The target is a transcriptional regulator from a Candidatus Bathyarchaeota archaeon.

Target sequence: METGRRDFNVKLTVRRNGLEIVVEAPVEKLLSELDSLAELFSKAVEKFSVKAQTAAGMVEEAEYPSIKPSRSTTGNLQALFSTAWGQTPRSLSEVSKALEVNGVPDSPSNVTVYLKRLVAKGFLRRILKEGKYYYYRIPEESG

Starting minibinder sequence: SPDDDEIVEQEFELSNGDVLIFTYTKRSQRRELRRFFRAALRAFGSPENREQLQELARRFAIPLALQ

Computed backbone of the complex, before any changes:
Amino acid sequence: METGRRDFNVKLTVRRNGLEIVVEAPVEKLLSELDSLAELFSKAVEKFSVKAQTAAGMVEEAEYPSIKPSRSTTGNLQALFSTAWGQTPRSLSEVSKALEVNGVPDSPSNVTVYLKRLVAKGFLRRILKEGKYYYYRIPEESG
Amino acid sequence: SPDDDEIVEQEFELSNGDVLIFTYTKRSQRRELRRFFRAALRAFGSPENREQLQELARRFAIPLALQ
């Protein structure tokens, strides 16, 4: 207590099965309560995870598709959105993360430009939801 | 120091899909951060991820914040 000249707040966020807990406190206080918080969170996750899993009915694969890297970001985006992963609407952050996981990162500004070009070409569709754009691939009109 | 208020965020995705995110400032003392990371990984980590949690603690939390 006396050793801390300033209170150093830290924040811990734990996300599990769609449930999230955020705790922000001075380090020493958080250290003393971590075991209790973890137990409480585990019980909450168990209780709500069954409900959320049933309600969602979807699988967050949490995994990004593997693509054959190309020298161009446009080529990498085309490869990403040619997988099943790309048929679900994806935000800029999800697309950027997918590129990063595949070892071909690019700036969000560049990715946005290329996504808009792919929409203009008809390769991707774009929807606006809650003020945010999402992108997905519709294969050539087969239906 | 001029950058003491810079916020640092570290994310650890565990093999079971759990995500732990640590947010702190650069003015935080390294020893206190190491204790915090280790304790949090132990308290919130699941038993099936023990080896992964130990590896993460070695690389990112316990010996050095970013080693």

All structures and binding effects described here are computed predictions, not experimental measurements.

## Variant 1

Is Val19Thr + Pro63Leu in the binder predicted to help or harm binding?

It helps greatly in the prediction, and this variant becomes the current lead. Binder Thr19 keeps valine's backbone hydrogen bond to target Arg15, while position 63 has no lasting target contact before or after. The binder shifts, bringing its Phe36 against target Val27, Leu31 and Leu34. That extra hydrophobic packing may explain the gain, but neither substitution can be credited alone.

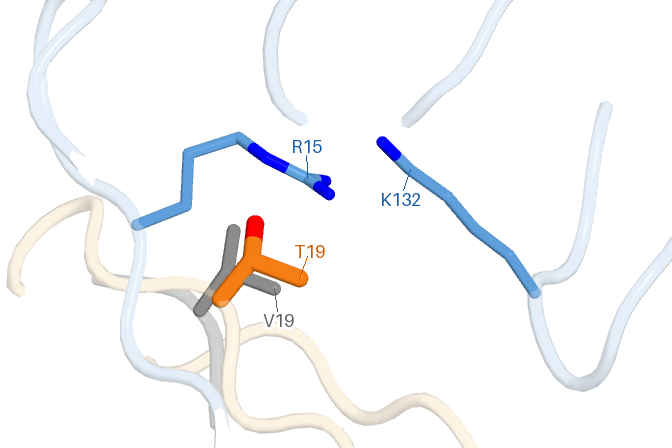
Val19Thr, with the old side chain in gray, the new one in orange, and target Arg15 and Lys132 in blue. The close-ups each come from a single predicted structure, whose polar contacts are dashed; some don't hold up in repeat predictions, and the text doesn't count them.

## Variant 2

Does Glu11Ser + Ala43Lys leave predicted binding increased, decreased or unchanged?

Sharply decreased, with no reliable model of the complex. In the current lead, binder Glu11 only grazes target Arg15 and Glu130, while Ala43, on the binder's first helix, rests against target Leu34. A long, charged lysine may suit that hydrophobic spot poorly, though its effect is not isolated.

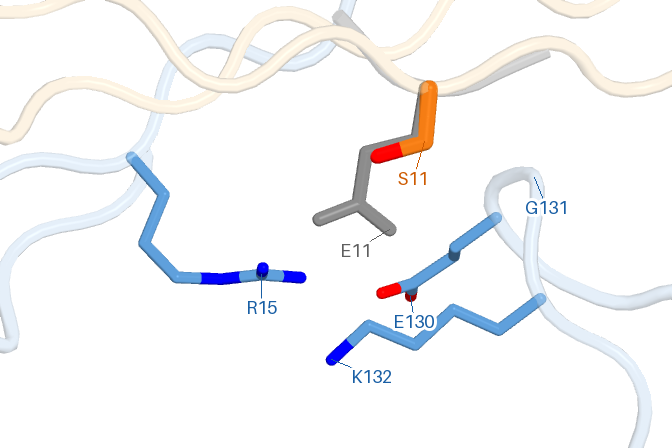
Glu11Ser, with target Arg15, Glu130, Gly131 and Lys132.

## Variant 3

If we make Phe22Val + Gln29Val + Phe36Gln, do we expect to lose affinity?

Yes, predicted affinity falls steeply, and the binder cannot be placed with confidence. Beforehand, binder Phe22 meets target Leu12, binder Gln29 meets target Phe8, and binder Phe36 nestles among target Val10, Leu12, Val27, Leu30, Leu31 and Leu34. Putting polar glutamine into that hydrophobic cluster is a likely cause, although either valine could contribute.

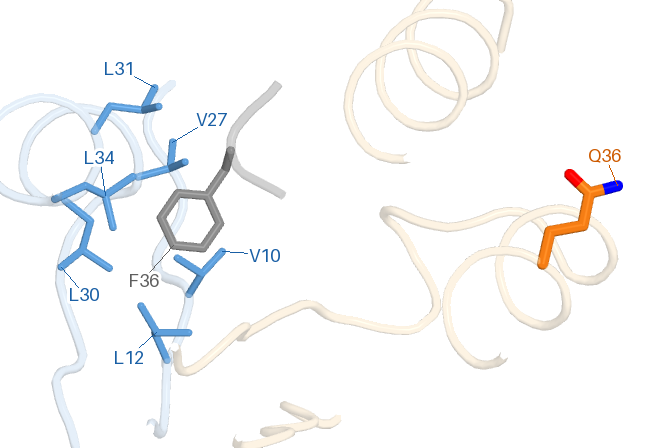
Phe36Gln laid onto the earlier pose, with target Val10, Leu12, Val27, Leu30, Leu31 and Leu34.

## Variant 4

After Leu20Thr + Thr23Gln, is the binder predicted to bind more or less avidly?

Far less avidly, it seems, and no convincing complex emerges. Both positions lie on the binder's second strand, which pairs with a target strand. In the current lead, Leu20 contacts target Leu12 and Val14, while Thr23 lies against target Lys11 and shares a backbone hydrogen bond with it. A smaller, more polar residue at position 20 may deprive this pairing of hydrophobic support.

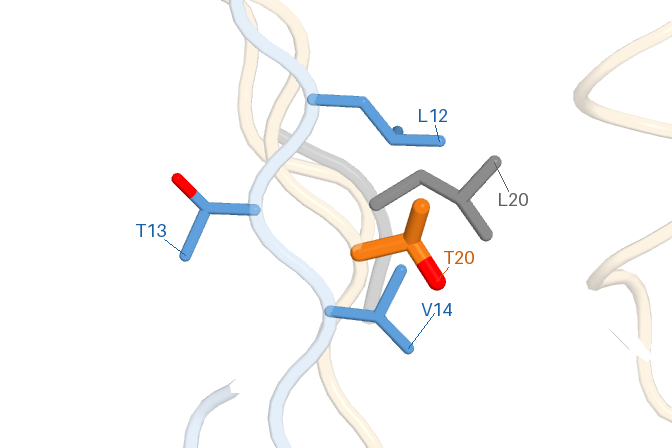
Leu20Thr, with target Leu12, Thr13 and Val14.

## Variant 5

Does Phe12Arg + Thr19Ser + Arg35Ser help or harm modelled binding?

It harms it severely, leaving no dependable bound structure. In the current lead, binder Phe12 has no persistent target contact, Thr19 bonds through its backbone to target Arg15, and binder Arg35 brushes target Leu31. These contacts do not explain so large a loss. Replacing an aromatic residue with a charged one might disturb the binder's own fold.

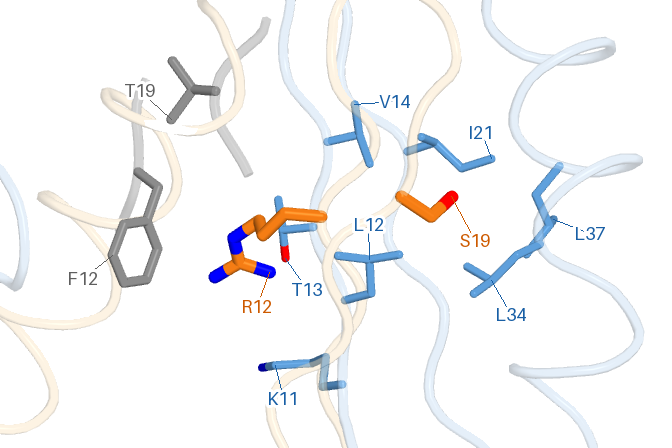
Thr19Ser and Phe12Arg laid onto the earlier pose, with target residues including Leu12, Val14, Leu34 and Leu37.

## Variant 6

With Leu14Phe + Ser15Tyr, is computed binding increased, decreased or unchanged?

Greatly decreased, and the binder's placement becomes uncertain. Neither Leu14, on the binder's first strand, nor Ser15, in the following loop, consistently touches the target beforehand. The contacts therefore offer no explanation, though the bulky rings might fit poorly within the binder.

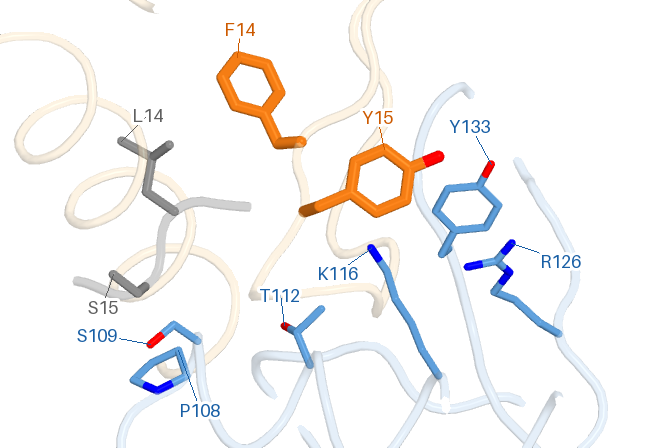
Leu14Phe and Ser15Tyr laid onto the earlier pose, with target residues including Pro108, Thr112, Lys116 and Tyr133.

## Variant 7

Would Glu11Lys + Leu14Gln cost us predicted affinity?

Yes, predicted affinity falls. Binder position 11 loses its faint contact with target Arg15 and Glu130, and position 14 still makes no steady contact. The binder shifts and its Phe44 gains packing against target Leu34, so the contacts do not clearly account for the decline.

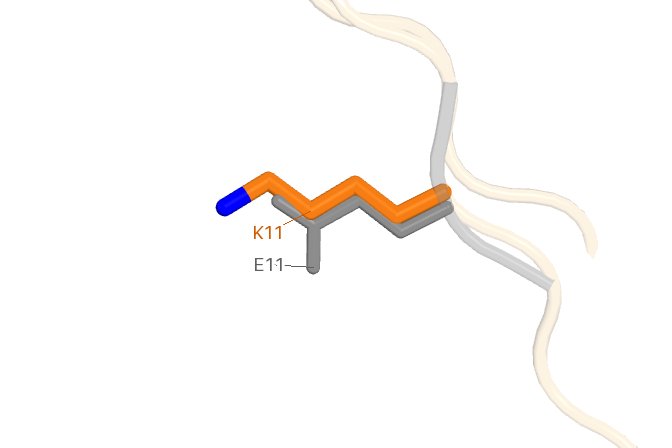
Glu11Lys, with the old binder laid onto the new pose and no target residue near enough to draw.

## Variant 8

After Ser15Pro + Thr23His + Gln29Asp, should we expect more or less avid binding?

Apparently neither; predicted binding is about the same, and the current lead stays. Binder Pro15, like serine, has no regular target contact, and His23 preserves the backbone hydrogen bond and packing with target Lys11. Binder Asp29 stays against target Phe8 and adds a salt bridge to target Arg6. The charges are complementary, yet the combination brings no clear benefit.

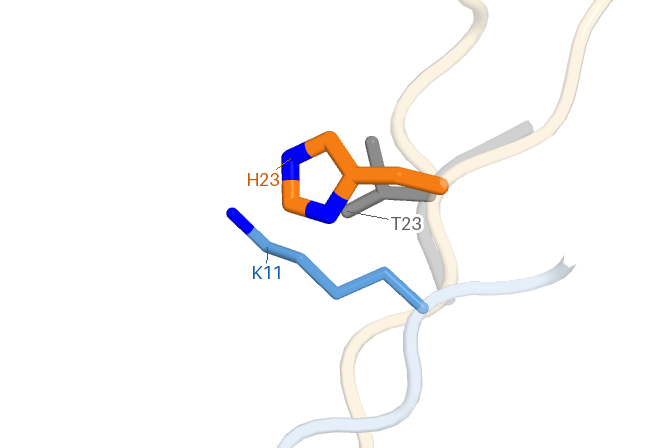
Thr23His, with target Lys11.

## Variant 9

Is Thr23Asp + Ala43Phe expected to help or harm binding?

It harms predicted binding badly. Binder Asp23 retains the backbone bond and packing with target Lys11. Binder Phe43 reaches target Asp35 as well as Leu34, which alanine already touched. The binder moves, and its Arg27 replaces its Glu32 against target Phe8. The large ring may crowd the facing helices, and aspartate generally favors strands less than threonine does, so either could be responsible.

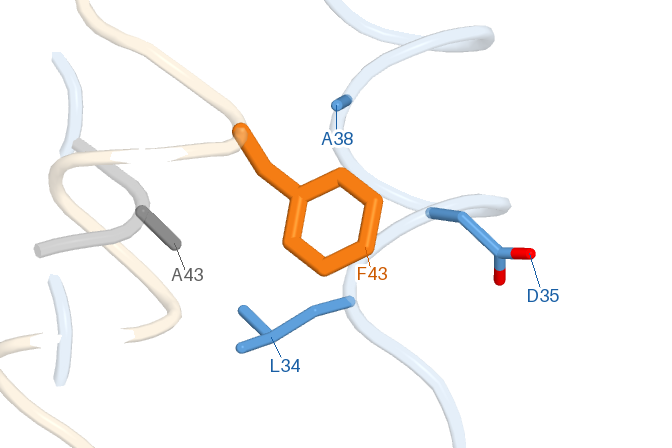
Ala43Phe, with target Leu34, Asp35 and Ala38.

## Variant 10

Is predicted binding increased, decreased or unchanged by Phe22Leu + Gln54Glu?

Increased, and both substitutions are carried into the current lead. Binder Phe22 lay against target Leu12, whereas Leu22 only skims target Val10 and Lys11 in a shifted pose. Position 54, on the binder's second helix, has no sustained target contact either way. The contacts leave this gain unexplained.

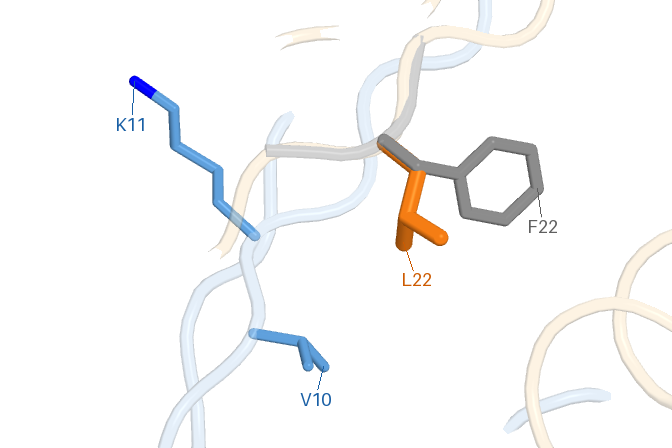
Phe22Leu, with the old binder laid onto the new pose beside target Val10 and Lys11.

## Variant 11

If we make Tyr24Thr + Phe44Leu, do we lose computed affinity?

Yes, computed affinity drops heavily, and no trustworthy pose remains. In the current lead, binder Tyr24 just reaches target Val10, but binder Phe44 sits in a pocket of target Leu12, Val14, Leu37, Ala38 and Phe41. Leucine is also hydrophobic but may be too small to replace the ring. Losing the tyrosine could matter as well.

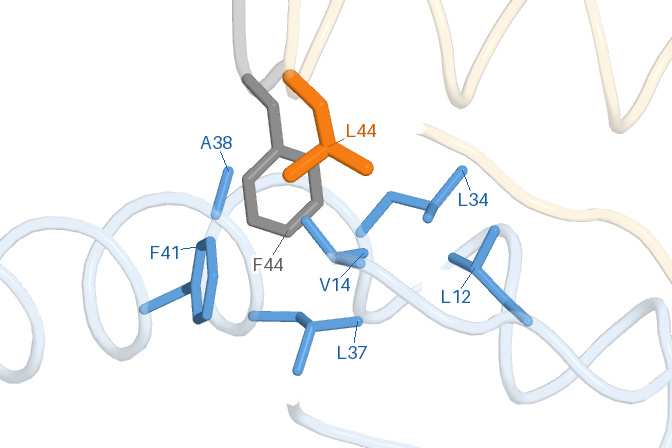
Phe44Leu, with target Leu12, Val14, Leu34, Leu37, Ala38 and Phe41.

## Variant 12

After Ile21Val + Ser28Val, does the modelled binder hold on more or less avidly?

Apparently neither; modelled binding looks unchanged, so the current lead stays. Binder Val21 keeps the backbone bond and packing with target Thr13, and binder Val28 touches target Val10 in addition to Phe8. As the pose shifts, target Phe8 gains binder Arg27 but loses binder Glu32 and Leu33, while binder Phe36 leaves target Val27. The gains and losses may cancel.

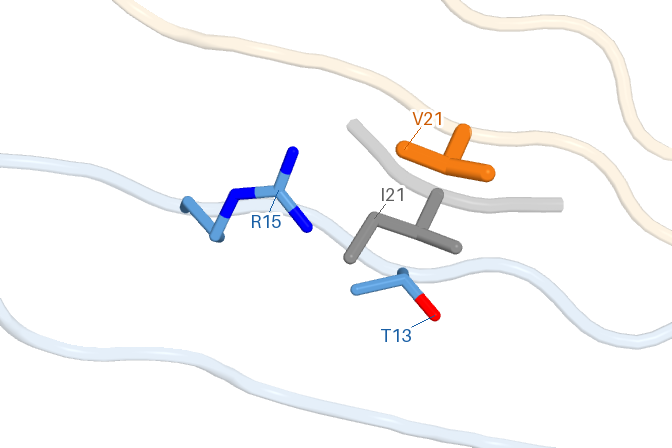
Ile21Val, with target Thr13 and Arg15.

## Variant 13

Does Gln29Met + Ala39Gly + Phe44Val help or harm predicted binding?

It harms it greatly, with no credible complex to inspect. Beforehand, binder Gln29 rests on target Phe8, and binder Ala39 lightly touches target Leu31 and Leu34. Shrinking binder Phe44 again accompanies a large loss, suggesting that its pocket needs a big side chain. Glycine could also loosen the binder's helix.

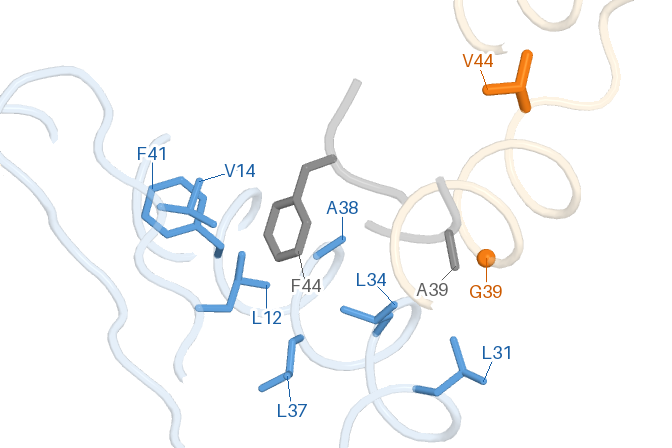
Phe44Val and Ala39Gly laid onto the earlier pose, with target residues including Leu12, Val14, Leu34 and Phe41.

## Variant 14

Does Thr25Pro + Glu32Ile + Ala40Thr leave modelled binding increased, decreased or unchanged?

Increased, making this variant the current lead. Binder Pro25 packs against target Phe8, where threonine had no stable contact. Binder Glu32 touched target Phe8 but sat near the like charge of target Glu28; Ile32 removes that pairing and contacts target Arg6, Phe8 and Val27. Binder position 40 trades target Leu34 for Leu12.

In the shifted pose, binder Arg27 and Gln29 form backbone hydrogen bonds with target Arg5, while binder Leu20 and Phe36 leave target Leu12. Reduced repulsion and a better anchored loop plausibly explain the gain, though no substitution is tested alone.

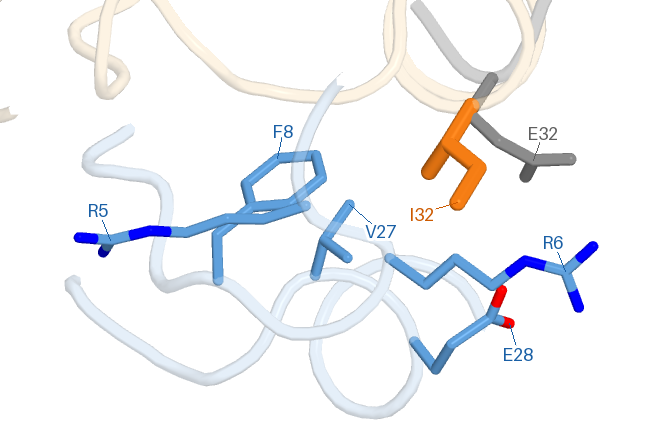
Glu32Ile, with target Arg5, Arg6, Phe8, Val27 and Glu28.

## Variant 15

Should we expect to lose affinity with Asp18Gly + Ser28Ala?

Yes, predicted affinity falls a long way. Binder Asp18 packs against target Arg16 and forms a salt bridge with it, whereas glycine scarcely reaches target Arg15 and Arg16. Binder Ala28 keeps serine's contact with target Phe8. The pose shifts: binder Leu20 regains target Leu12, but the backbone bonds to target Arg5 disappear, and binder Ile32 leaves target Arg6. Losing the salt bridge and the loop's anchoring together may explain the drop.

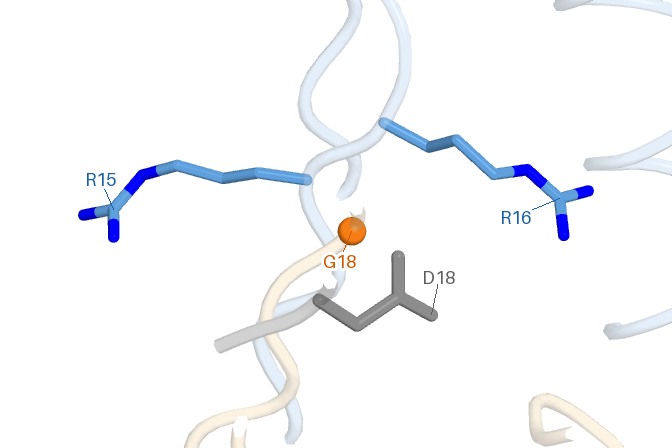
Asp18Gly, with the old binder laid onto the new pose beside target Arg15 and Arg16.

## Variant 16

After Thr23Glu + Gln29Asp, is binding predicted to be more or less avid?

Neither, it seems; the prediction hardly moves, and the current lead stays. Binder Glu23 keeps the contacts with target Lys11 and adds a salt bridge to it. Binder Asp29 keeps the backbone bond to target Arg5 and adds packing against target Gly4 and Arg6. Binder Phe44 loses contact with target Leu12, which may offset these additions.

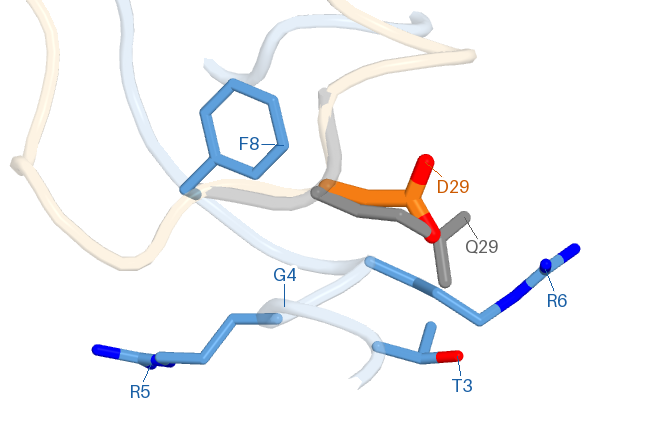
Gln29Asp, with the old binder laid onto the new pose beside target Thr3, Gly4, Arg5, Arg6 and Phe8.

## Variant 17

Does Asp18Gly + Ser28Ala + Gln29Asp help or harm computed binding?

Neither, really, and the current lead is kept. Binder Gly18 again gives up the salt bridge to target Arg16, and binder Ala28 stays against target Phe8. This time, binder Asp29 holds the backbone bond to target Arg5 and touches target Gly4, while binder Asn16 settles against target Arg16.

Only Gln29Asp separates this variant from variant 15, so it offsets that large predicted loss. Its negative charge may steady the binder's loop beside the target's arginines.

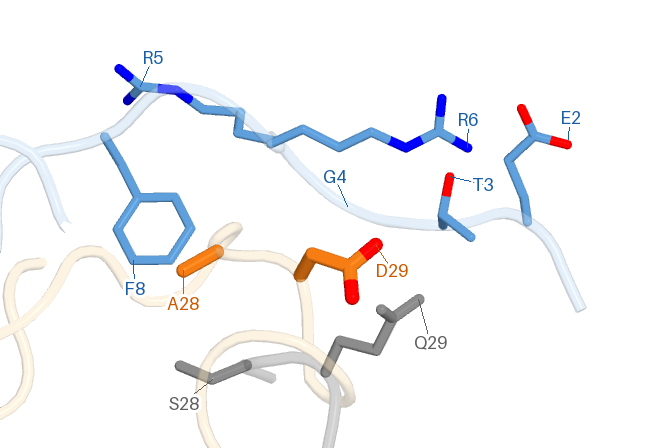
Gln29Asp and Ser28Ala, with target Glu2, Thr3, Gly4, Arg5, Arg6 and Phe8.

## The resulting design

Variant 14 is the best overall and is predicted to bind far better than the starting design. It carries Val19Thr + Phe22Leu + Thr25Pro + Glu32Ile + Ala40Thr + Gln54Glu + Pro63Leu.

Final sequence: SPDDDEIVEQEFELSNGDTLILTYPKRSQRRILRRFFRATLRAFGSPENREQLEELARRFAILLALQ

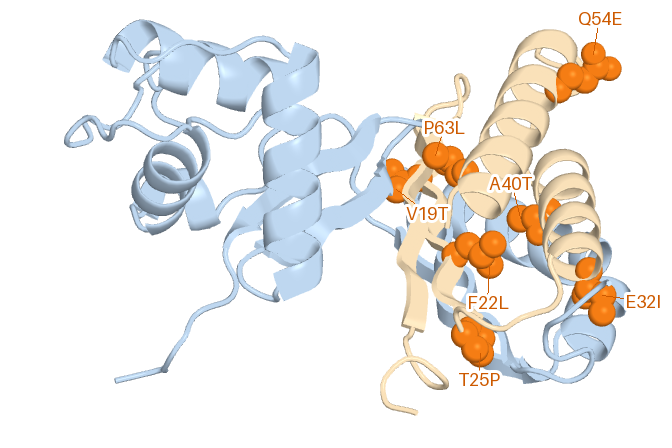
The whole final complex, with the target in pale blue, the binder in pale orange, and side chains that differ from the start as orange spheres.

## What this target wants

The predictions favor a binder strand whose positions 19, 21 and 23 pair through the backbone with target Arg15, Thr13 and Lys11. Hydrophobic binder Leu20 supports it against target Val14, and acidic binder Asp18 meets target Arg16.

On the binder's first helix, they favor large aromatic residues at 36 and 44 for the hydrophobic surface between the target's strand and helix, a small residue at 43, and a nonpolar one at 32, near target Val27 and Glu28. Binder Pro25, Ser28, Ile32 and Leu33 gather around target Phe8, while the backbone at binder positions 27 and 29 bonds to target Arg5. Aspartate at 29 can compensate for losses elsewhere, although variants that add salt bridges from 23 or 29 show no net predicted gain.

The predictions argue against shrinking binder Leu20, Phe36 or Phe44, putting polar residues at 20 or 36, enlarging position 43, or removing Asp18 without compensation. Because the substitutions come in groups, these preferences for individual positions remain inferences.